# Shaping a Helical Minibinder Against a DUF4332 Protein

A tyrosine, offering both an aromatic ring and a hydroxyl group, projects from a helix of the target, a DUF4332 domain-containing protein from Chloroflexota. It shares the binding site with loop phenylalanines and scattered acidic and basic side chains.

The target sequence was: MTKLGSIASLDPELVKKLNSLDIMTNVALLERGAQPEGRDEIAASAGIDQVELLKALYLMDLERVNGVSWTNATLLTAAGVTTVPDLAFRNAEDLLPQLKQANTELGLLKRSPTPKVVKGWIEHARELSQVLFFGGNAEVY

The starting binder, 64 residues long, was: MTLREKIIELKQLIIENQQGLAEVIREFPLDDPKVQKHIKSLKAHIKEVQIRLANLIKAYEASQ

Folding the sequences together gives this model.
């Protein structure tokens, strides 16, 4: 459990708006934003842009994966990975060049993650339950 | 981000998710129930982003 205000990659204005709804941690954000209806309520209640809210939720979801830091979650989203189920079904050989390209553009890490590290992320993602749902689909992976 | 930038970002997200869906269909056994559940979830995710994109486009056009 991490306080939203301690996450450097989050816009401080977004954090302020979420805190105004008593959403103070990554766990609270995932719980309150798990379903489309909850996301609509958060966005409407605090005047939060739905795009910014979704991007924050992707980061919260991806960081659940063992070995994925907030920086690695940011890199994954820049490479087009959104959720834990999305990561779980990625092919490491295809994802690696996408991560390298994103890291070149963003300069987040001195070296892109290795094949072994990325395979480990994918394997761990396959073991996690889905907590971010779309279209009211609550099915577990 | 501006409305225009958000629209561009959501269009890119949709394209990437559509590519991811095609990769799952191509590379994973379609008779596996876990694969089918993931395909259904991906399609629902794309639809939700498409709805948000349509709303952003309407907001952008109203602001012109």
């Amino acid at each position: 459990m991490t306080k939203l205000g301690s996450i450097a990659s989050l816009d401080p204005e977004l954090v302020k708006k979420l805190n105004s709804l008593d959403i103070m941690t990554n766990v609270a954000l995932l719980e309150r934003g798990a379903q489309p209806e909850g996301r609509d309520e958060i966005a409407a209640s605090a005047g939060i842009d739905q795009v910014e809210l979704l991007k924050a939720l992707y980061l919260m979801d991806l960081e659940r994966v063992n070995g994925v830091s907030w920086t690695n979650a940011t890199l994954l989203t820049a490479a087009g990975v959104t959720t834990v189920p999305d990561l779980a079904f990625r092919n490491a050989e295809d994802l690696l060049p996408q991560l390298k390209q994103a890291n070149t553009e963003l300069g987040l890490l001195k070296r892109s993650p290795t094949p072994k590290v990325v395979k480990g992320w994918i394997e761990h993602a396959r073991e996690l339950s889905q907590v971010l749902f779309f279209g009211g689909n609550a099915e577990v992976y | 981000m501006t409305l225009r930038e958000k629209i561009i970002e959501l269009k890119q997200l949709i394209i990437e998710n559509q590519q991811g869906l095609a990769e799952v269909i191509r590379e994973f056994p379609l008779d596996d129930p876990k694969v089918q559940k993931h395909i259904k979830s991906l399609k629902a995710h794309i639809k939700e982003v498409q709805i948000r994109l349509a709303n952003l486009i309407k907001a952008y056009e109203a602001s012109q």

All structures and binding outcomes described here were computed predictions, not laboratory measurements.

In the starting model, that tyrosine, Tyr58, lay against Leu13 from the binder's first helix and His45 from its second. Each variant was compared with the working design, the best sequence up to that point, and its substitutions were kept only if predicted binding improved.

## The surface around target Gln50, Val51 and Lys55

Binder Arg52 to Leu: predicted binding improved greatly over the starting design. The arginine, in the second helix, had formed a salt bridge with target Asp40 and had both hydrogen-bonded to and rested against target Gln50, but it also sat near the positive charge of target Arg39. Leucine kept only the packing against Gln50. Relief from repulsion probably outweighed the polar contacts lost, a reminder that a salt bridge must be judged together with its neighbors. This variant became the working design.

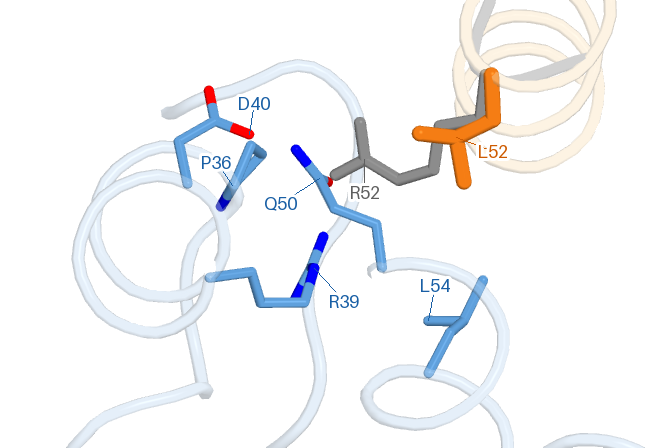
Binder Arg52 to Leu, with the old side chain in gray, the new one in orange, and target Pro36, Arg39, Asp40, Gln50 and Leu54 in blue. Dashes in these pictures mark polar contacts in a single prediction; the discussion ignores those that don't recur across predictions.

The Leu10 to Gln variant was predicted to bind about as well as the working design. Either side chain at this first-helix position lay against target Val51, which suggests that glutamine's methylene groups could stand in for leucine. Binder Leu52 and Leu56 also met Val51, and binder Lys6 met target Glu52, without net benefit. The substitution was not adopted.

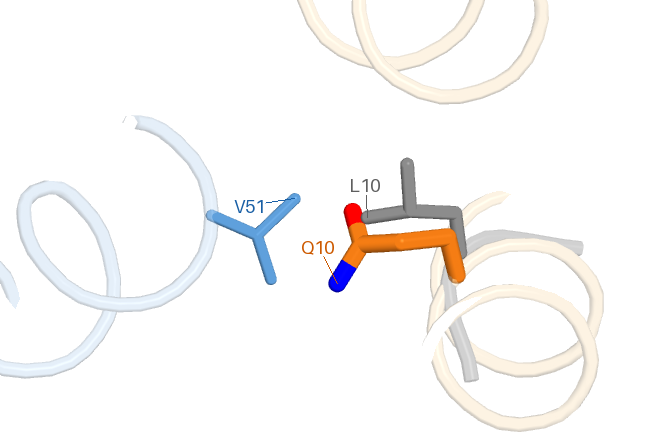
Binder Leu10 to Gln, beside target Val51.

Changing binder Glu9 to Asp and Val35 to Ile appeared to leave predicted affinity lower. Aspartate, a methylene shorter than glutamate, preserved the salt bridge with target Lys55 but no longer packed against it. On the second helix, Ile35 reached target Phe89, which valine had only grazed, while binder Val24 lost its contact with that ring. Either substitution could have been responsible, and both were set aside.

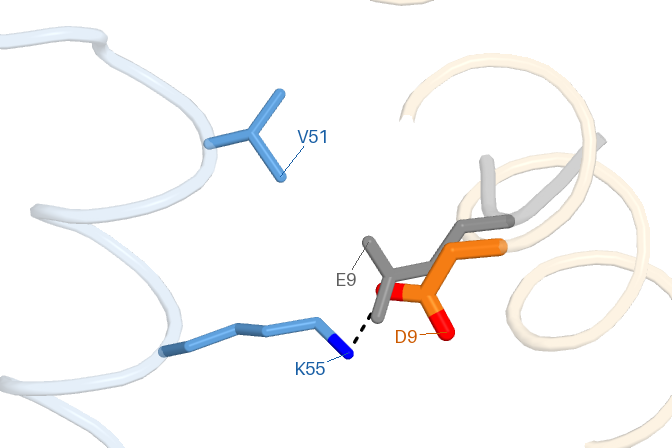
Binder Glu9 to Asp, with target Val51 and Lys55.

## The binder's connecting loop and the target's aromatic residues

Binder Glu27 to Asn: computed binding held steady against the working design. In this comparison neither side chain, at the end of the first helix, made a lasting contact with the target, which may explain why removing the charge mattered little. Glu27 stayed.

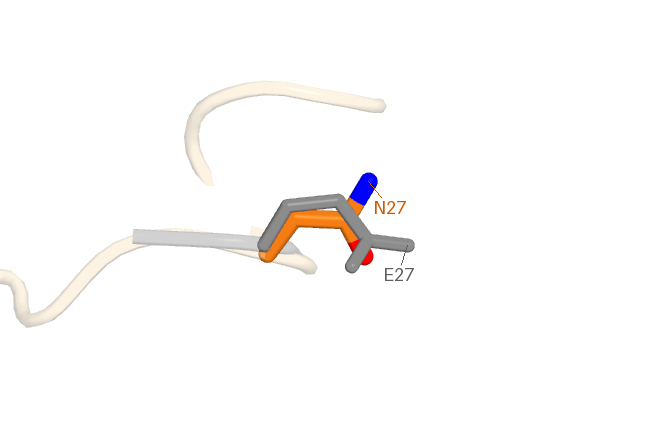
Binder Glu27 to Asn, with no target residue near enough to be drawn.

The variant combining Leu13 to Val with Phe28 to Leu was a weaker predicted binder than the working design. The shorter Val13 touched target Thr82 instead of Tyr58, while Leu28, in the binder's loop, still met target Phe89. Both substitutions reduced the hydrophobic surface offered to an aromatic ring, a plausible cost, although their effects were not separated. Neither was kept.

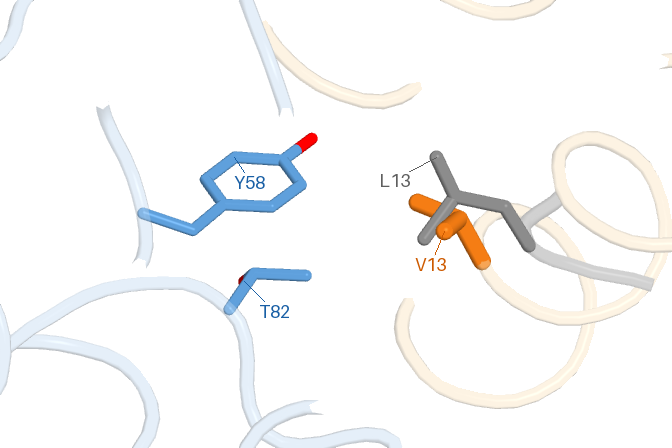
Binder Leu13 to Val, with target Tyr58 and Thr82.

Changing binder Glu9 to Pro and His45 to Asn left predicted affinity far lower. Glu9 had paired with target Lys55, and His45 had hydrogen-bonded to target Tyr58 while nestling among Tyr58, Thr82 and Phe134. The variant could not be placed reliably on the target, so its contacts were unknown. Proline interrupts a helix's backbone hydrogen bonding and asparagine lacks histidine's ring, and either could have done the damage. The pair was discarded.

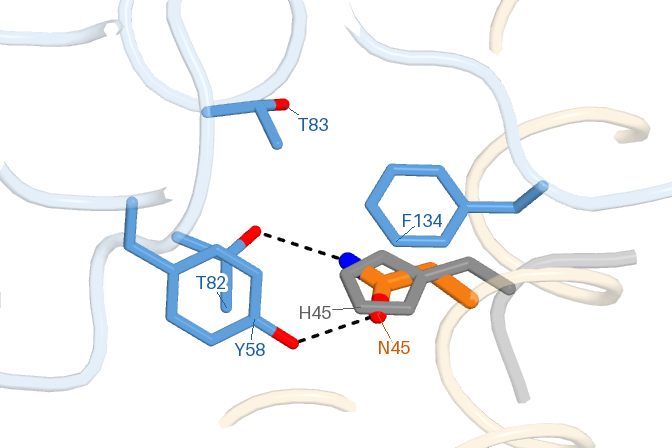
Binder His45 to Asn, with target Tyr58, Thr82, Thr83 and Phe134.

Binder Glu9 to Lys with Glu48 to Asn: modelled binding deteriorated sharply. The glutamates, one on each helix, had formed salt bridges with target Lys55 and Arg39, respectively. No dependable bound arrangement emerged for the variant, but in the original geometry Lys9 would have faced a like charge and Asn48 would have offered Arg39 no countercharge. The working design retained both glutamates.

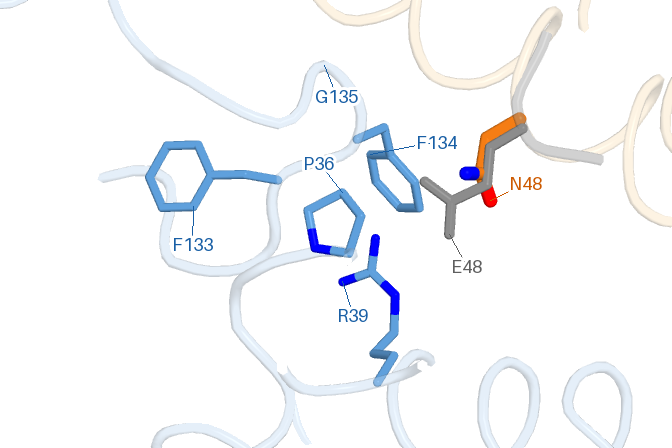
Binder Glu48 to Asn, with target Pro36, Arg39, Phe133, Phe134 and Gly135.

The Val49 to Asn variant was predicted to be a far weaker binder than the working design. This second-helix valine had only brushed target Leu54 and Tyr58, whereas asparagine hydrogen-bonded to Tyr58. Binder Glu16 and Glu48 also gained packing against target Gly80 and Pro36, respectively, so the contacts did not explain the loss. Stripping water from an amide in hydrophobic surroundings may have cost more than the hydrogen bond repaid. Val49 stayed.

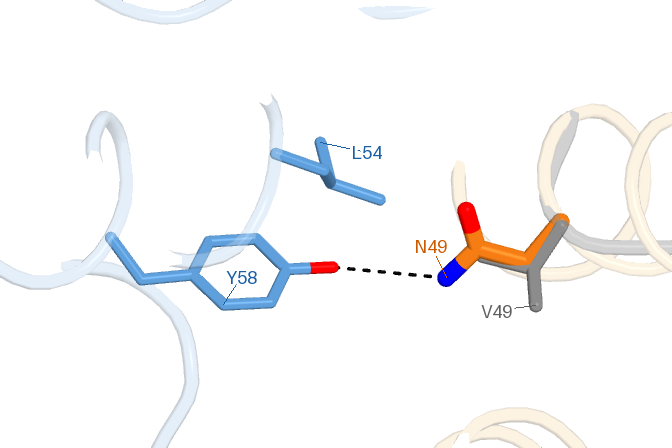
Binder Val49 to Asn, with target Leu54 and Tyr58.

Changing binder Lys40 to Gln and Ala44 to Tyr seemed to leave computed affinity where it was. Both lay on the second helix, where position 40 had no persistent partner before or after. Tyr44 maintained alanine's contact with target Phe134 and extended to Gly135. There was apparently room for a large ring but no evident reward, and the pair was not carried forward.

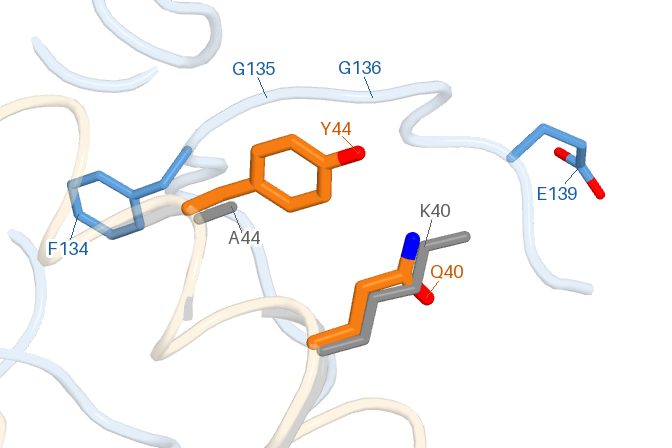
Binder Ala44 to Tyr and Lys40 to Gln, with target Phe134, Gly135, Gly136 and Glu139.

Binder Lys6 to Asn with His45 to Thr: predicted binding fell far below that of the working design. Lys6, early in the first helix, had lain against target Asp49 and formed a salt bridge with it, while His45 had occupied its niche beside target Tyr58. The variant yielded no trustworthy model of the complex and was dropped. Both variants lacking His45 thus fared very poorly, suggesting a need for its ring, although each also carried another substitution.

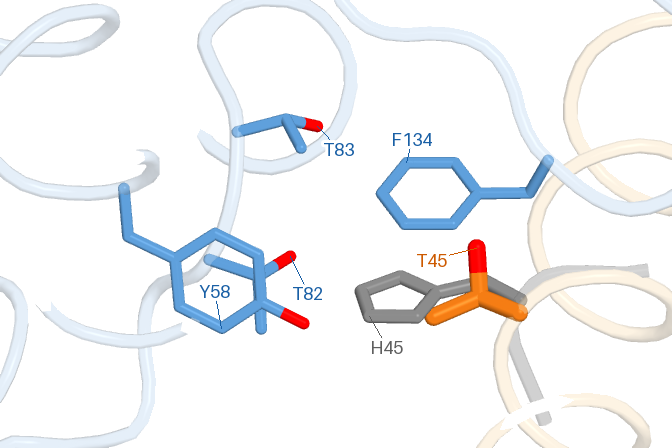
Binder His45 to Thr, with target Tyr58, Thr82, Thr83 and Phe134.

## The polar side chains along the first helix

The variant joining Asn17 to Lys with Leu42 to Val was a stronger predicted binder than the working design. Asn17 had scarcely reached target Thr82, whereas the longer, positively charged lysine hydrogen-bonded to it and formed a salt bridge with target Asp86. Binder position 42, on the second helix, made no stable target contact in either form. The contacts pointed toward Lys17, but an effect of Val42 within the binder could not be excluded. Both entered the working design.

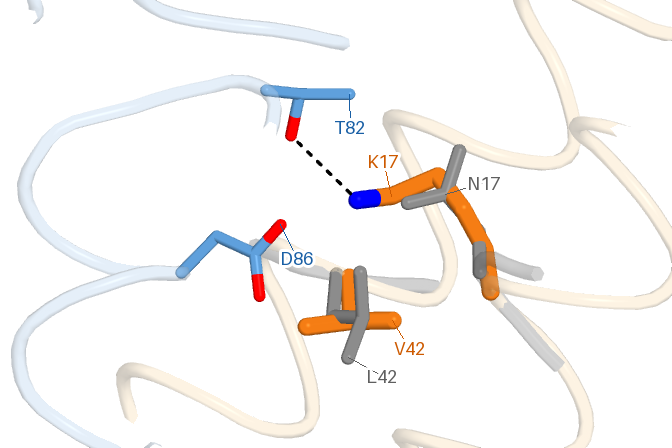
Binder Asn17 to Lys and Leu42 to Val, with target Thr82 and Asp86.

Changing binder Lys6 to Tyr and Glu9 to Ser appeared to lower the expected affinity. Tyrosine lay against target Asp49 and Val51 but could not reproduce lysine's salt bridge to Asp49. The short serine hardly reached target Lys55, giving up glutamate's packing and charge pairing. The added aromatic surface presumably failed to make up for these losses, and the variant was set aside.

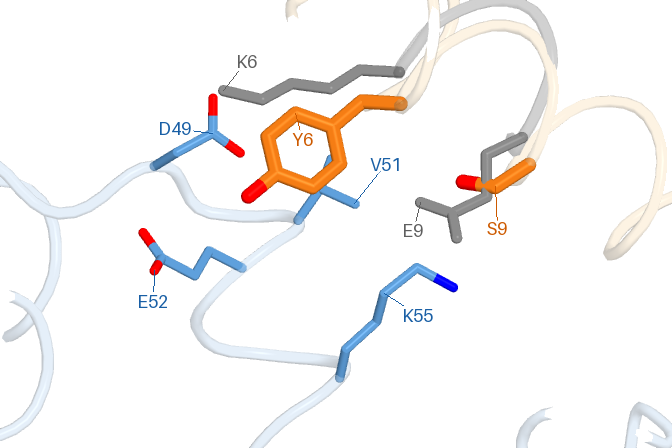
Binder Lys6 to Tyr and Glu9 to Ser, with target Asp49, Val51, Glu52 and Lys55.

Binder Glu16 to Arg with Lys17 to Gln: predicted binding was essentially unchanged. Where glutamate had only skimmed target Gly80, arginine lay across Ala79 and Gly80 and hydrogen-bonded to the backbone of target Ala78. Gln17, however, lost lysine's links to target Thr82 and Asp86. Binder Lys6 and His45 also stopped packing against target Asp49 and Thr82, respectively. A gain at position 16 may have offset a loss at 17, and neither substitution was kept.

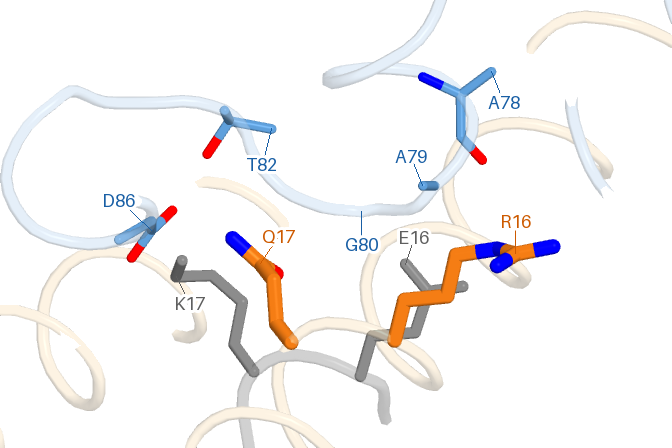
Binder Glu16 to Arg and Lys17 to Gln, with target Ala78, Ala79, Gly80, Thr82 and Asp86.

The Glu9 to Gln variant was much like the working design in modelled binding. A hydrogen bond to target Lys55 replaced the salt bridge and packing, so a negative charge appeared dispensable. Since the variants carrying the shorter aspartate or serine had fared worse, reach may have mattered more, although both included another substitution. Glu9 remained.

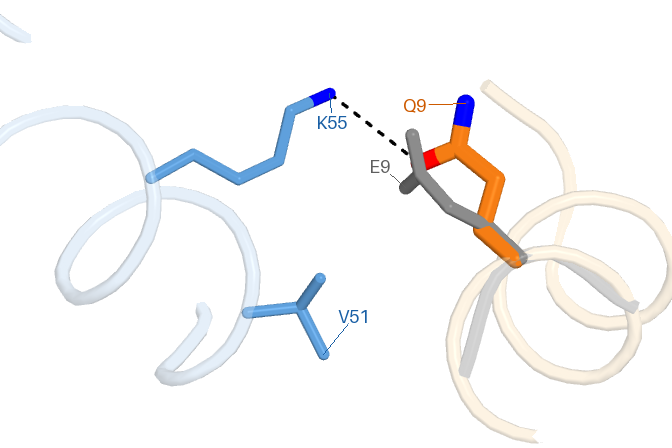
Binder Glu9 to Gln, with target Val51 and Lys55.

Changing binder Leu10 to Gln and Glu16 to Lys left predicted affinity higher. Gln10 still touched target Val51, and Lys16 settled against target Ala79 and Gly80. Binder Lys6 shifted its packing from target Asp49 to Val51 and Glu52, adding a salt bridge with Glu52, while binder Val24 and His45 eased away from target Phe89 and Thr82, respectively. Gln10 alone had been neutral in an earlier background, which implicated Lys16 or the combination. A positive side chain may suit this spot because a target helix ends there, exposing backbone carbonyls. Both substitutions joined the working design.

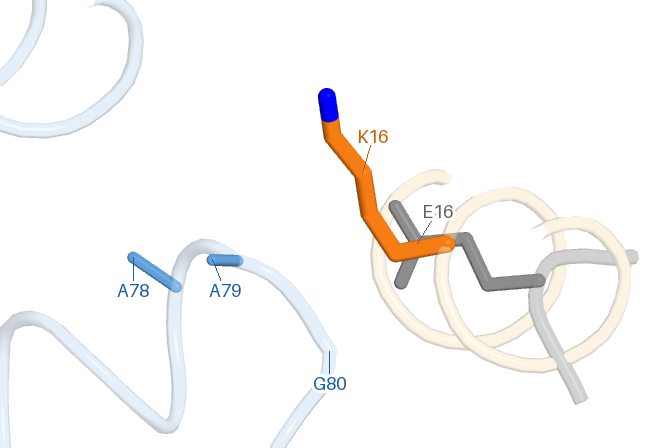
Binder Glu16 to Lys, with target Ala78, Ala79 and Gly80.

## The rim around target Phe89 and Arg90

Binder Val24 to Met: computed binding held steady. Late in the first helix, the longer methionine rested on target Phe89, which valine now only grazed. Binder Val35 also met that ring, and binder His38 hydrogen-bonded to target Asp86. These added contacts brought no predicted advantage, perhaps because immobilizing a flexible side chain has its own cost. Val24 was retained.

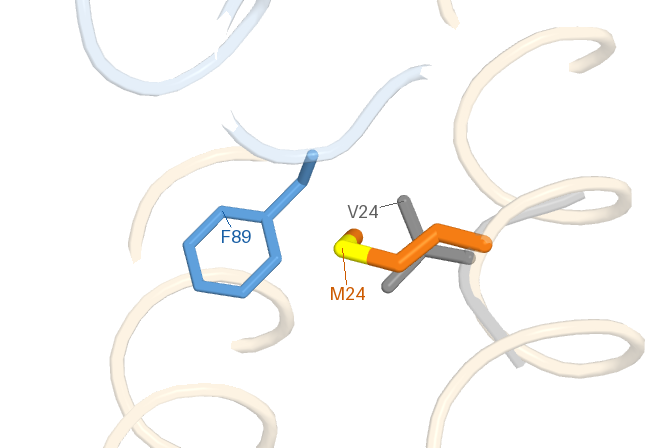
Binder Val24 to Met, beside target Phe89.

The Glu23 to Asn variant was predicted to bind much as the working design did. Glutamate had formed a salt bridge with target Arg90 and a hydrogen bond with target Gln98, but lay near the like charge of target Asp94. The shorter, neutral asparagine made only glancing contact with these residues, so attraction and repulsion probably disappeared together. The substitution was not adopted.

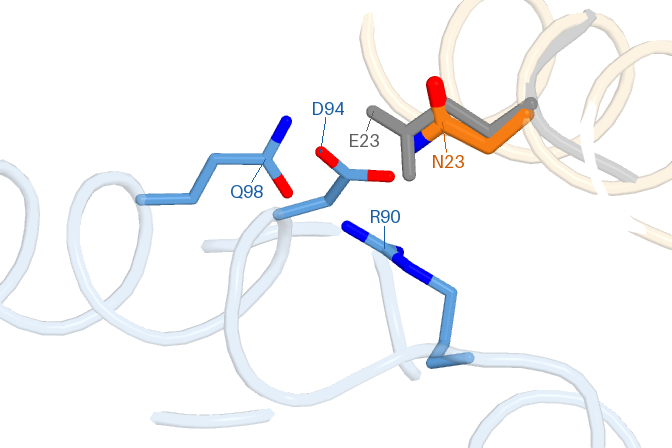
Binder Glu23 to Asn, with target Arg90, Asp94 and Gln98.

## The interface as a whole

The best design carried Leu10 to Gln, Glu16 to Lys, Asn17 to Lys, Leu42 to Val and Arg52 to Leu. It was predicted to bind far better than the starting design, with a confidently modelled interface.

Its sequence was: MTLREKIIEQKQLIIKKQQGLAEVIREFPLDDPKVQKHIKSVKAHIKEVQILLANLIKAYEASQ

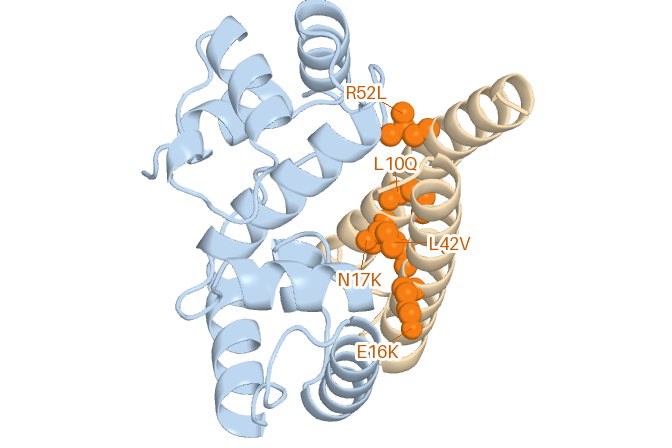
The whole final complex, with the target in pale blue, the binder in pale orange and the side chains that differ from the start as orange spheres.

On the binder's second helix, the predictions most clearly favored nonpolar side chains at positions 49 and 52: valine near target Leu54 and Tyr58, and leucine against target Gln50 and Val51. Paired substitutions gave less direct support for His45 against target Tyr58 and Phe134, and for an acidic Glu48 opposite target Arg39.

On the first helix, the favored designs had lysines at position 6 facing target Asp49 and Glu52, at 16 over target Ala79 and Gly80, and at 17 reaching target Thr82 and Asp86. They also kept the hydrophobic bulk of Leu13 and of the loop's Phe28, although none of these positions was varied alone. Position 9 accepted either glutamate or glutamine, both long enough to engage target Lys55, and binder positions 10, 23, 24, 27, 40 and 44 tolerated the alternatives tried.

The predictions argued against arginine at binder position 52 beside target Arg39, against a polar amide at 49 and, more tentatively, against replacing His45 or putting proline, lysine or a short side chain at 9. Overall, they favored side chains whose charge and polarity suited their whole surroundings over those that merely added contacts.